# A helical minibinder against a Streptomyces DUF892 family protein

The binder covers a mostly helical surface of its target, a DUF892 family protein from Streptomyces, where nonpolar side chains and hydroxyl groups lie beside acidic residues and arginines.

Target sequence: MDQGLTNLARCALIRRFDAIELDQGLLRQDDDPTRLDTAELSSLVDDFERIGEPGQALRAQRLHTALQEAACDRVSARLTQARLEREAGLLPSADRTLAALRDTLAEPGDDSLGFWRGTSLGRYIAEEHFELALALADAGSAEKARAVLGAAEAIRGELAQAPARGVRELAERAAGRVRGLS

Starting binder, 67 residues: SKKLKRKVRQIFANLKHDVKHEIRETRKEGGGSPEAAKEVAKLKKLLKKLNKLDKKILKKIDKIFKN

The predicted pose of the binder on its target:
């Protein structure tokens, strides 16, 4: 039952579209919402963030994520989605989004370790998990903070290259904050 | 060919995410300046080119293997 978020996003979108159409006279002849490609959605997410509309950015990113088919694209899209959810204070949503990301990493049939373990994606995945652990700890959600921290450390341990100083420092900060909750 | 296409998708997913990350960092560093806006526009154009190239390469792989 996702009607609440969809209805709120629809109302805001309708108001925004009406204003844009009136101001620009924007008539996309033969435009079909099903033709919107994912590159345009990524640009829209950035545009909404730039103009201070993080709720709209998140709505657009959720649609972008839903349209991804390949595992690597689903991971990349969920990473951005979890960040937007965390920054909006929607920590349970960010937790679920990262859990789905981890399920995708665990899917059988792809034995290429270069997909994420040896690339910048692996670092981004670890960093977002540490950031979520910090946010959960700051919110007082000790059990979830510990679980996410454990997942972050497991991911960091799988990276093909030694963790960058920034990841290590972020990990130390997250671990210290989570320990402070005991 | 399926293995090759998978590797291509993996490379492009990483490259696209790096570009998206750079767009975000450029906005944070530039604080809305005209210089940062120009750089972000260049990066957005690059992202569009990466999406087109990704699809073009995947189509060429399909054509070569005819499967």
């Amino acid at each position: 039952m996702d009607q609440g978020l969809t209805n709120l996003a629809r109302c805001a979108l309708i108001r925004r579209f009406d204003a844009i159409e009136l101001d620009q006279g924007l008539l996309r002849q033969d435009d079909d919402p099903t033709r919107l490609d994912t590159a345009e959605l990524s640009s829209l997410v950035d545009d909404f963030e730039r103009i201070g509309e993080p709720g709209q950015a998140l709505r657009a990113q959720r649609l972008h994520t839903a349209l991804q088919e390949a595992a690597c694209d689903r991971v990349s899209a969920r990473l951005t989605q979890a960040r937007l959810e965390r920054e909006a204070g929607l920590l349970p949503s960010a937790d679920r989004t990262l859990a789905a990301l981890r399920d995708t990493l665990a899917e059988p049939g792809d034995d290429s370790l270069g997909f994420w373990r040896g690339t910048s994606l692996g670092r981004y995945i670890a960093e977002e998990h540490f950031e979520l652990a910090l946010a959960l700890a700051d919110a007082g959600s000790a059990e979830k903070a510990r679980a996410v921290l454990g997942a972050a450390e497991a991911i960091r341990g799988e990276l093909a290259q030694a963790p960058a100083r920034g990841v290590r420092e972020l990990a130390e900060r997250a671990a210290g904050r989570v320990r402070g909750l005991s | 060919s399926k293995k090759l296409k998978r590797k291509v998708r993996q490379i492009f997913a990483n490259l696209k995410h790096d570009v998206k990350h750079e767009i975000r960092e450029t906005r944070k560093e530039g604080g809305g300046s005209p210089e940062a806006a120009k750089e972000v526009a260049k990066l957005k154009k690059l992202l569009k080119k990466l999406n087109k190239l990704d699809k073009k390469i995947l189509k060429k792989i399909d054509k070569i293997f005819k499967n």

All structures and binding outcomes here are computer predictions rather than measurements. Each round changes the best design so far, called the incumbent.

## The binder's first helix

Does A13L+R24Q show enhanced predicted affinity over the starting design? No, greatly diminished. Binder A13 rests against target C72, while binder R24 lies along target R83, despite their like charges, and forms a salt bridge with target E87. The variant cannot be placed reliably, so crowding by leucine and loss of the bridge are only possible explanations.

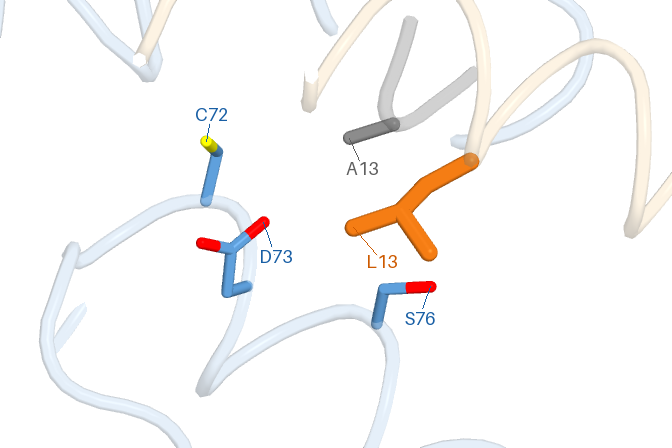
A13L near target C72, D73 and S76, with the old side chain gray, the new one orange and target residues blue. In every panel, a dashed line is a polar contact in that particular model; the text goes by what most predictions agree on, which may be fewer bonds.

Does N14Q+R24Y damage the interface? Yes, predicted binding suffers badly. Binder N14 hydrogen-bonds to target T119, S120 and the backbone of L121. Glutamine may be too long for that network, and tyrosine cannot replace the salt bridge of binder R24, but no dependable structure emerges and neither change is isolated.

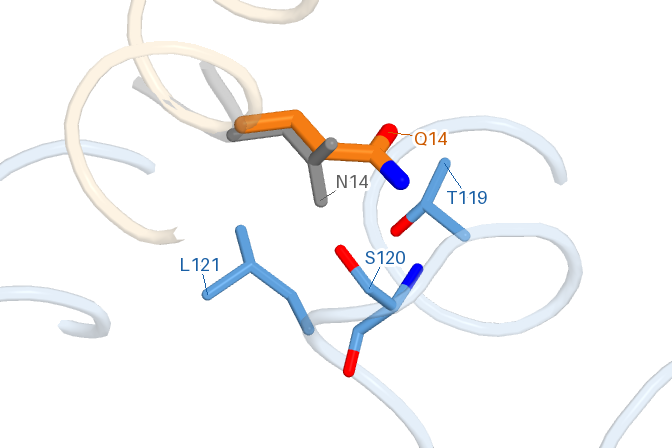
N14Q laid onto the earlier design's pose, beside target T119, S120 and L121.

Is modelled binding worse or better with R24M? Worse. Methionine still touches target R83 but loses the bridge to E87. The binder shifts, and its R27 stops leaning on target R50. This suggests that a long side chain is not enough here without the charge.

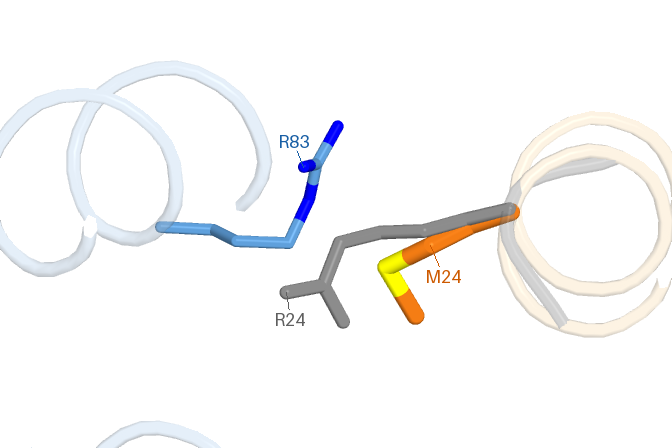
R24M beside target R83, with the old binder laid onto the new pose.

Up, down, or flat: predicted binding after R6Q+R27K? Far down. Binder R6 has no regular partner in this incumbent, whereas binder R27 pairs with target D46 and lies against R50. Lysine keeps the charge but lacks arginine's broad, flat tip. That may matter, though the variant's placement is uncertain and either change could be responsible.

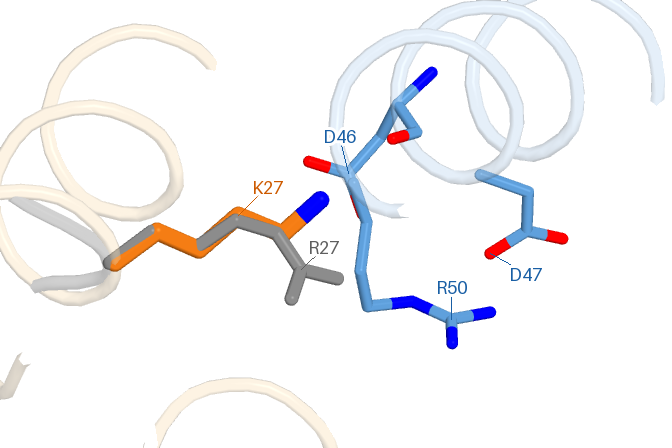
R27K laid onto the earlier design's pose, near target D46, D47 and R50.

## Around target C72 and Y124, and the binder's second helix

Does Q10E+A13V enhance predicted affinity over the incumbent? Yes, greatly, and both changes are carried forward. Binder position 10 still meets target C72 and F115, and position 13 still meets C72. Elsewhere, binder N14 settles against target T119, while binder K44 loses its close packing with target D46. Valine may fill the space beside C72 better, and glutamate may suit this positively charged helix, but their contributions cannot be separated.

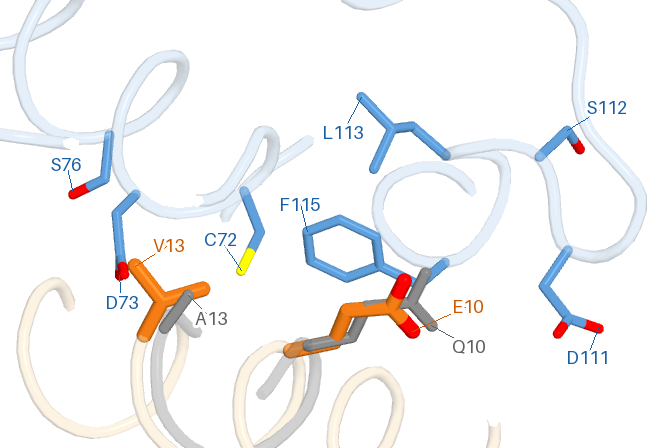
Q10E+A13V with nearby target residues, including C72, D73, S76 and F115.

Does H17N harm the interface? Yes, binding is expected to suffer severely. Binder H17 hydrogen-bonds to target S76 and nestles among L79, L121 and Y124. The variant has no trustworthy bound structure; asparagine is probably too small and polar to cover this largely nonpolar patch.

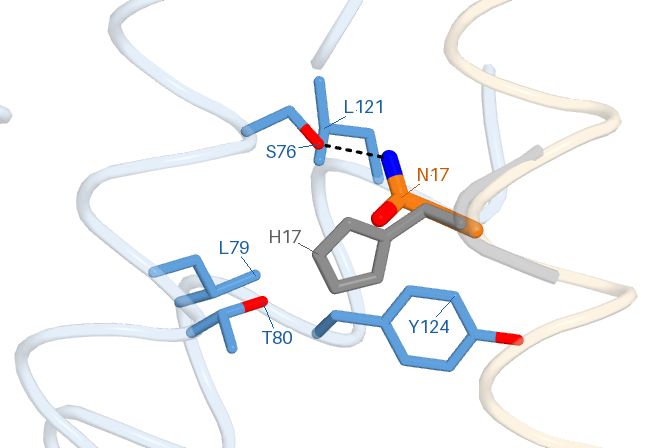
H17N among target S76, L79, T80, L121 and Y124.

Is predicted binding worse or better with K56E? Neither; it is about unchanged, and the incumbent stays. Neither side chain at this position on the binder's second helix keeps contact with the target, which may be why reversing the charge is tolerated.

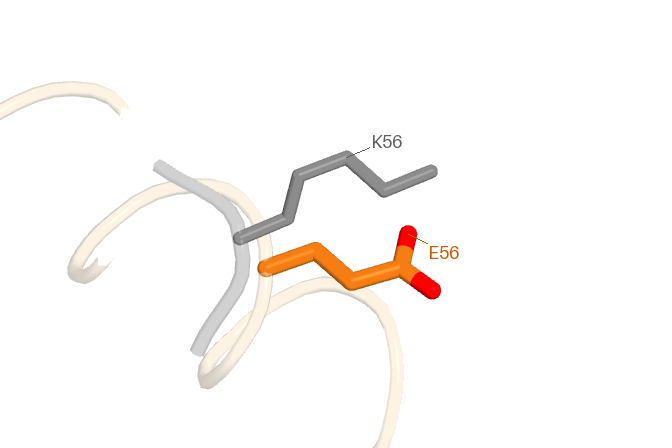
K56E, with no target residue close enough to draw.

## Charged side chains along the binder's helices

Up, down, or flat: computed binding after R9K+R27P? Sharply down, with no reliable placement. Binder R9 only grazes target A70 and C72, while binder R27 bridges to target D46. Proline removes that charge and tends to disrupt helices, making it the likelier cause, although it is not tested alone.

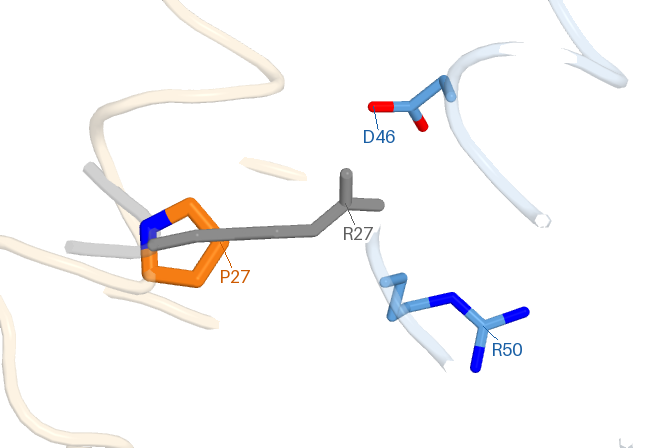
R27P laid onto the earlier design's pose, near target D46 and R50.

Does K16D+H17D show enhanced predicted affinity? No, much diminished. Binder K16 has no lasting target contact, but binder H17 sits against target L79, L121 and Y124. With no convincing complex to inspect, one inference is that aspartate trades a useful ring for a charge that is costly to bury. Adjacent aspartates may also weaken the helix.

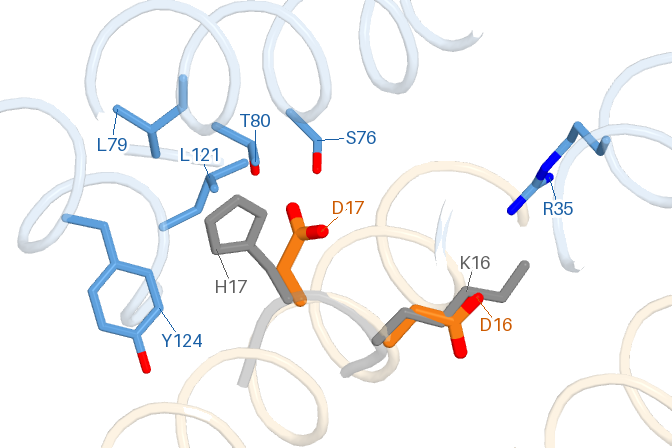
K16D+H17D laid onto the earlier design's pose, near target R35, S76, L79, L121 and Y124.

Does K3R+R6P damage the interface? Yes, modelled binding suffers heavily. In this incumbent, binder R6 lies against target D111 and forms a salt bridge with it; proline scarcely reaches it and may distort the helix. Binder position 3, previously unengaged, gains a bridge to target D110, and binder R9 gains one to target D73, but these evidently do not compensate.

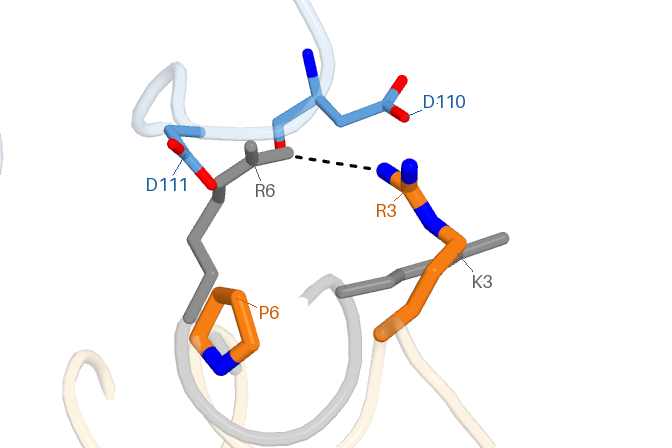
K3R+R6P beside target D110 and D111.

Is predicted binding worse or better with K5L+R6M? Much worse. Binder position 5 has no steady partner before or after. Methionine at position 6 gives up target D111 and merely brushes A70, while binder R9 again pairs with target D73. Since methionine suits helices, this round and the previous one suggest that losing the arginine itself matters, though neither isolates it.

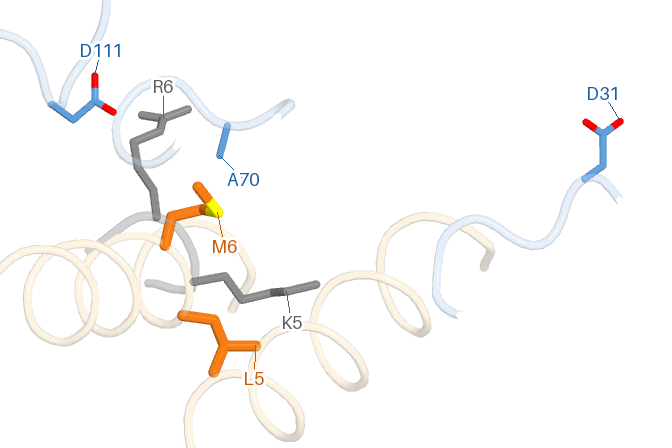
K5L+R6M with target D31, A70 and D111.

Up, down, or flat: expected binding after K49L? Essentially flat, so the change is not kept. Binder R9 gains packing against target C72, but position 49, on the binder's second helix, stays out of the interface as either lysine or leucine.

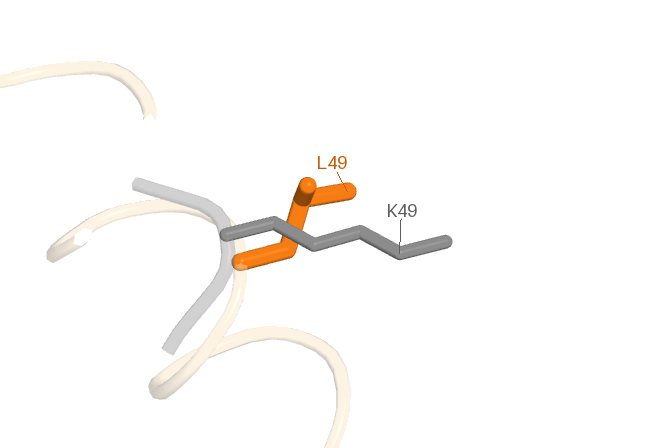
K49L, with no target residue within drawing range.

## Around target L121 and F115, and the binder's loop

Does H17Y enhance predicted affinity over the incumbent? Yes, and the change is carried forward. Tyrosine gives up histidine's hydrogen bond and packing with target S76 but retains L79, L121 and Y124. A larger aromatic ring plausibly covers these side chains better. Together with the asparagine and aspartate variants, this suggests that ring packing matters more here than the hydrogen bond.

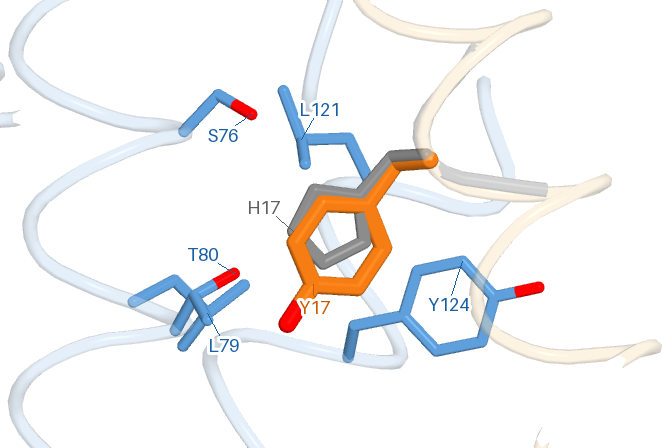
H17Y among target S76, L79, T80, L121 and Y124.

Does E10L hurt the interface? Yes, predicted binding suffers. Binder E10 touches target C72 and F115, whereas leucine keeps only F115, and binder Y17 also loses contact with target L121. Despite the nonpolar neighbors, glutamate's shape or charge seems to fit better than a branched hydrocarbon.

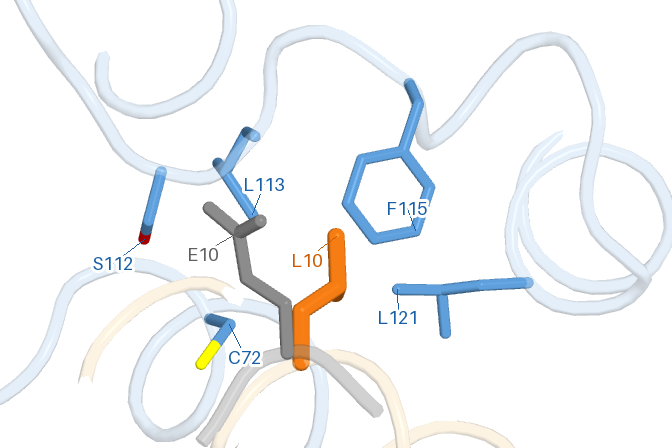
E10L near target C72, S112, L113, F115 and L121.

Is computed binding worse or better with E10D+R27M? Far worse. The shorter aspartate keeps target F115 but loses C72. Methionine still lies against target R50 but cannot bridge to D46, and binder K44 loses its own bridge to that residue. Both shorter reach and lost charge pairing may contribute.

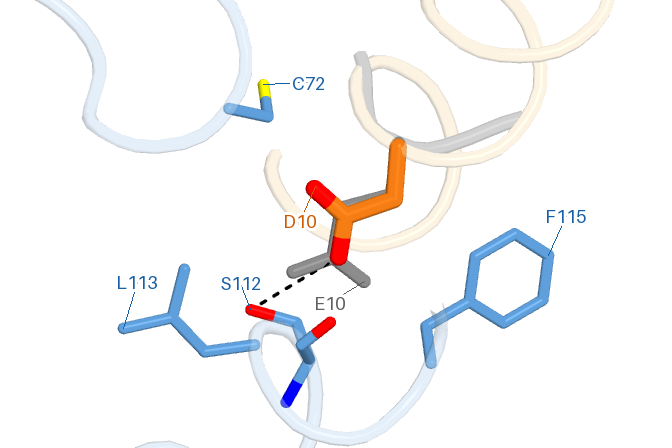
E10D near target C72, S112, L113 and F115.

Up, down, or flat: predicted binding after G32D? Roughly flat, and the incumbent stays. This binder loop position makes no sustained target contact as glycine or aspartate, so the added charge appears to have little to act on.

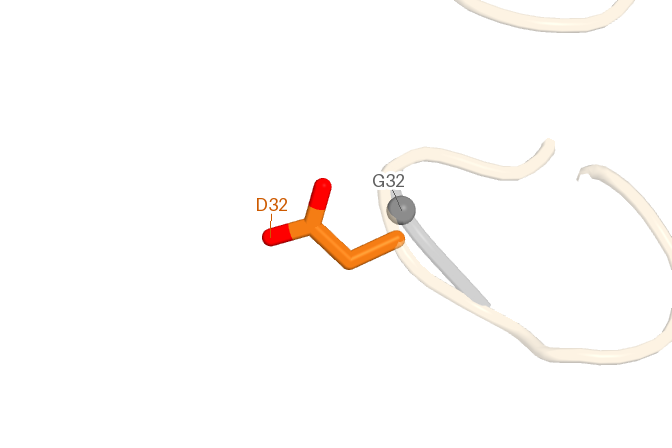
G32D, with no target residue near enough to show.

## The whole interface

The best design overall carries Q10E+A13V+H17Y. It is predicted to bind far better than the start, with a confidently modelled interface.

Final binder: SKKLKRKVREIFVNLKYDVKHEIRETRKEGGGSPEAAKEVAKLKKLLKKLNKLDKKILKKIDKIFKN

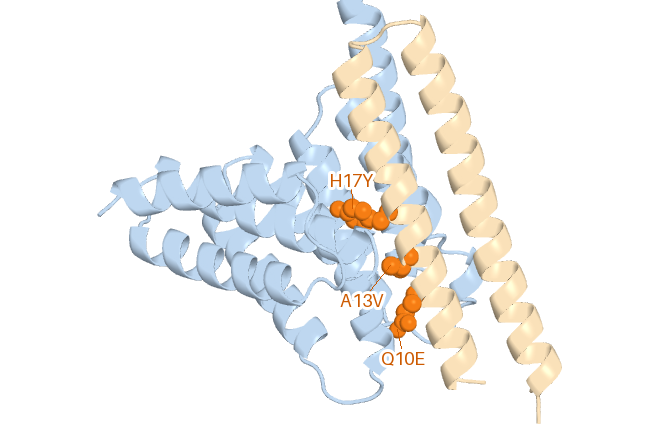
The final complex, with the target pale blue, the binder pale orange and the side chains from Q10E+A13V+H17Y as orange spheres.

The predictions favor a binder whose first helix carries most of the interface. At its center, they favor an aromatic ring at binder position 17, with tyrosine the best tried, against target L79, L121 and Y124. Around target C72 and F115, they favor binder glutamate 10 together with valine 13.

Polar contacts surround this packing. Binder N14 hydrogen-bonds to target T119, S120 and the L121 backbone. Binder D18 bonds to target S120 and Y124, binder K20 bonds to target S42, and binder H21 rests on target Y124, although no round tests these three.

Toward the edges, the predictions favor positive side chains facing the target's acids: binder R6 by target D110 (D111 in an earlier incumbent), binder R24 by target E87, and binder R27 by target D46. Of these, only R24 is changed alone. From the second helix, binder K44 bridges to target D46 and D47, and binder K55 to target D37.

The predictions argue against small polar residues at binder position 17, leucine at 10 and removing the charge at 24. Less directly, they argue against prolines in the first helix and replacing binder R6, N14 or R27. The changes tried away from the interface, at binder positions 32, 49 and 56, are tolerated but offer no clear predicted gain.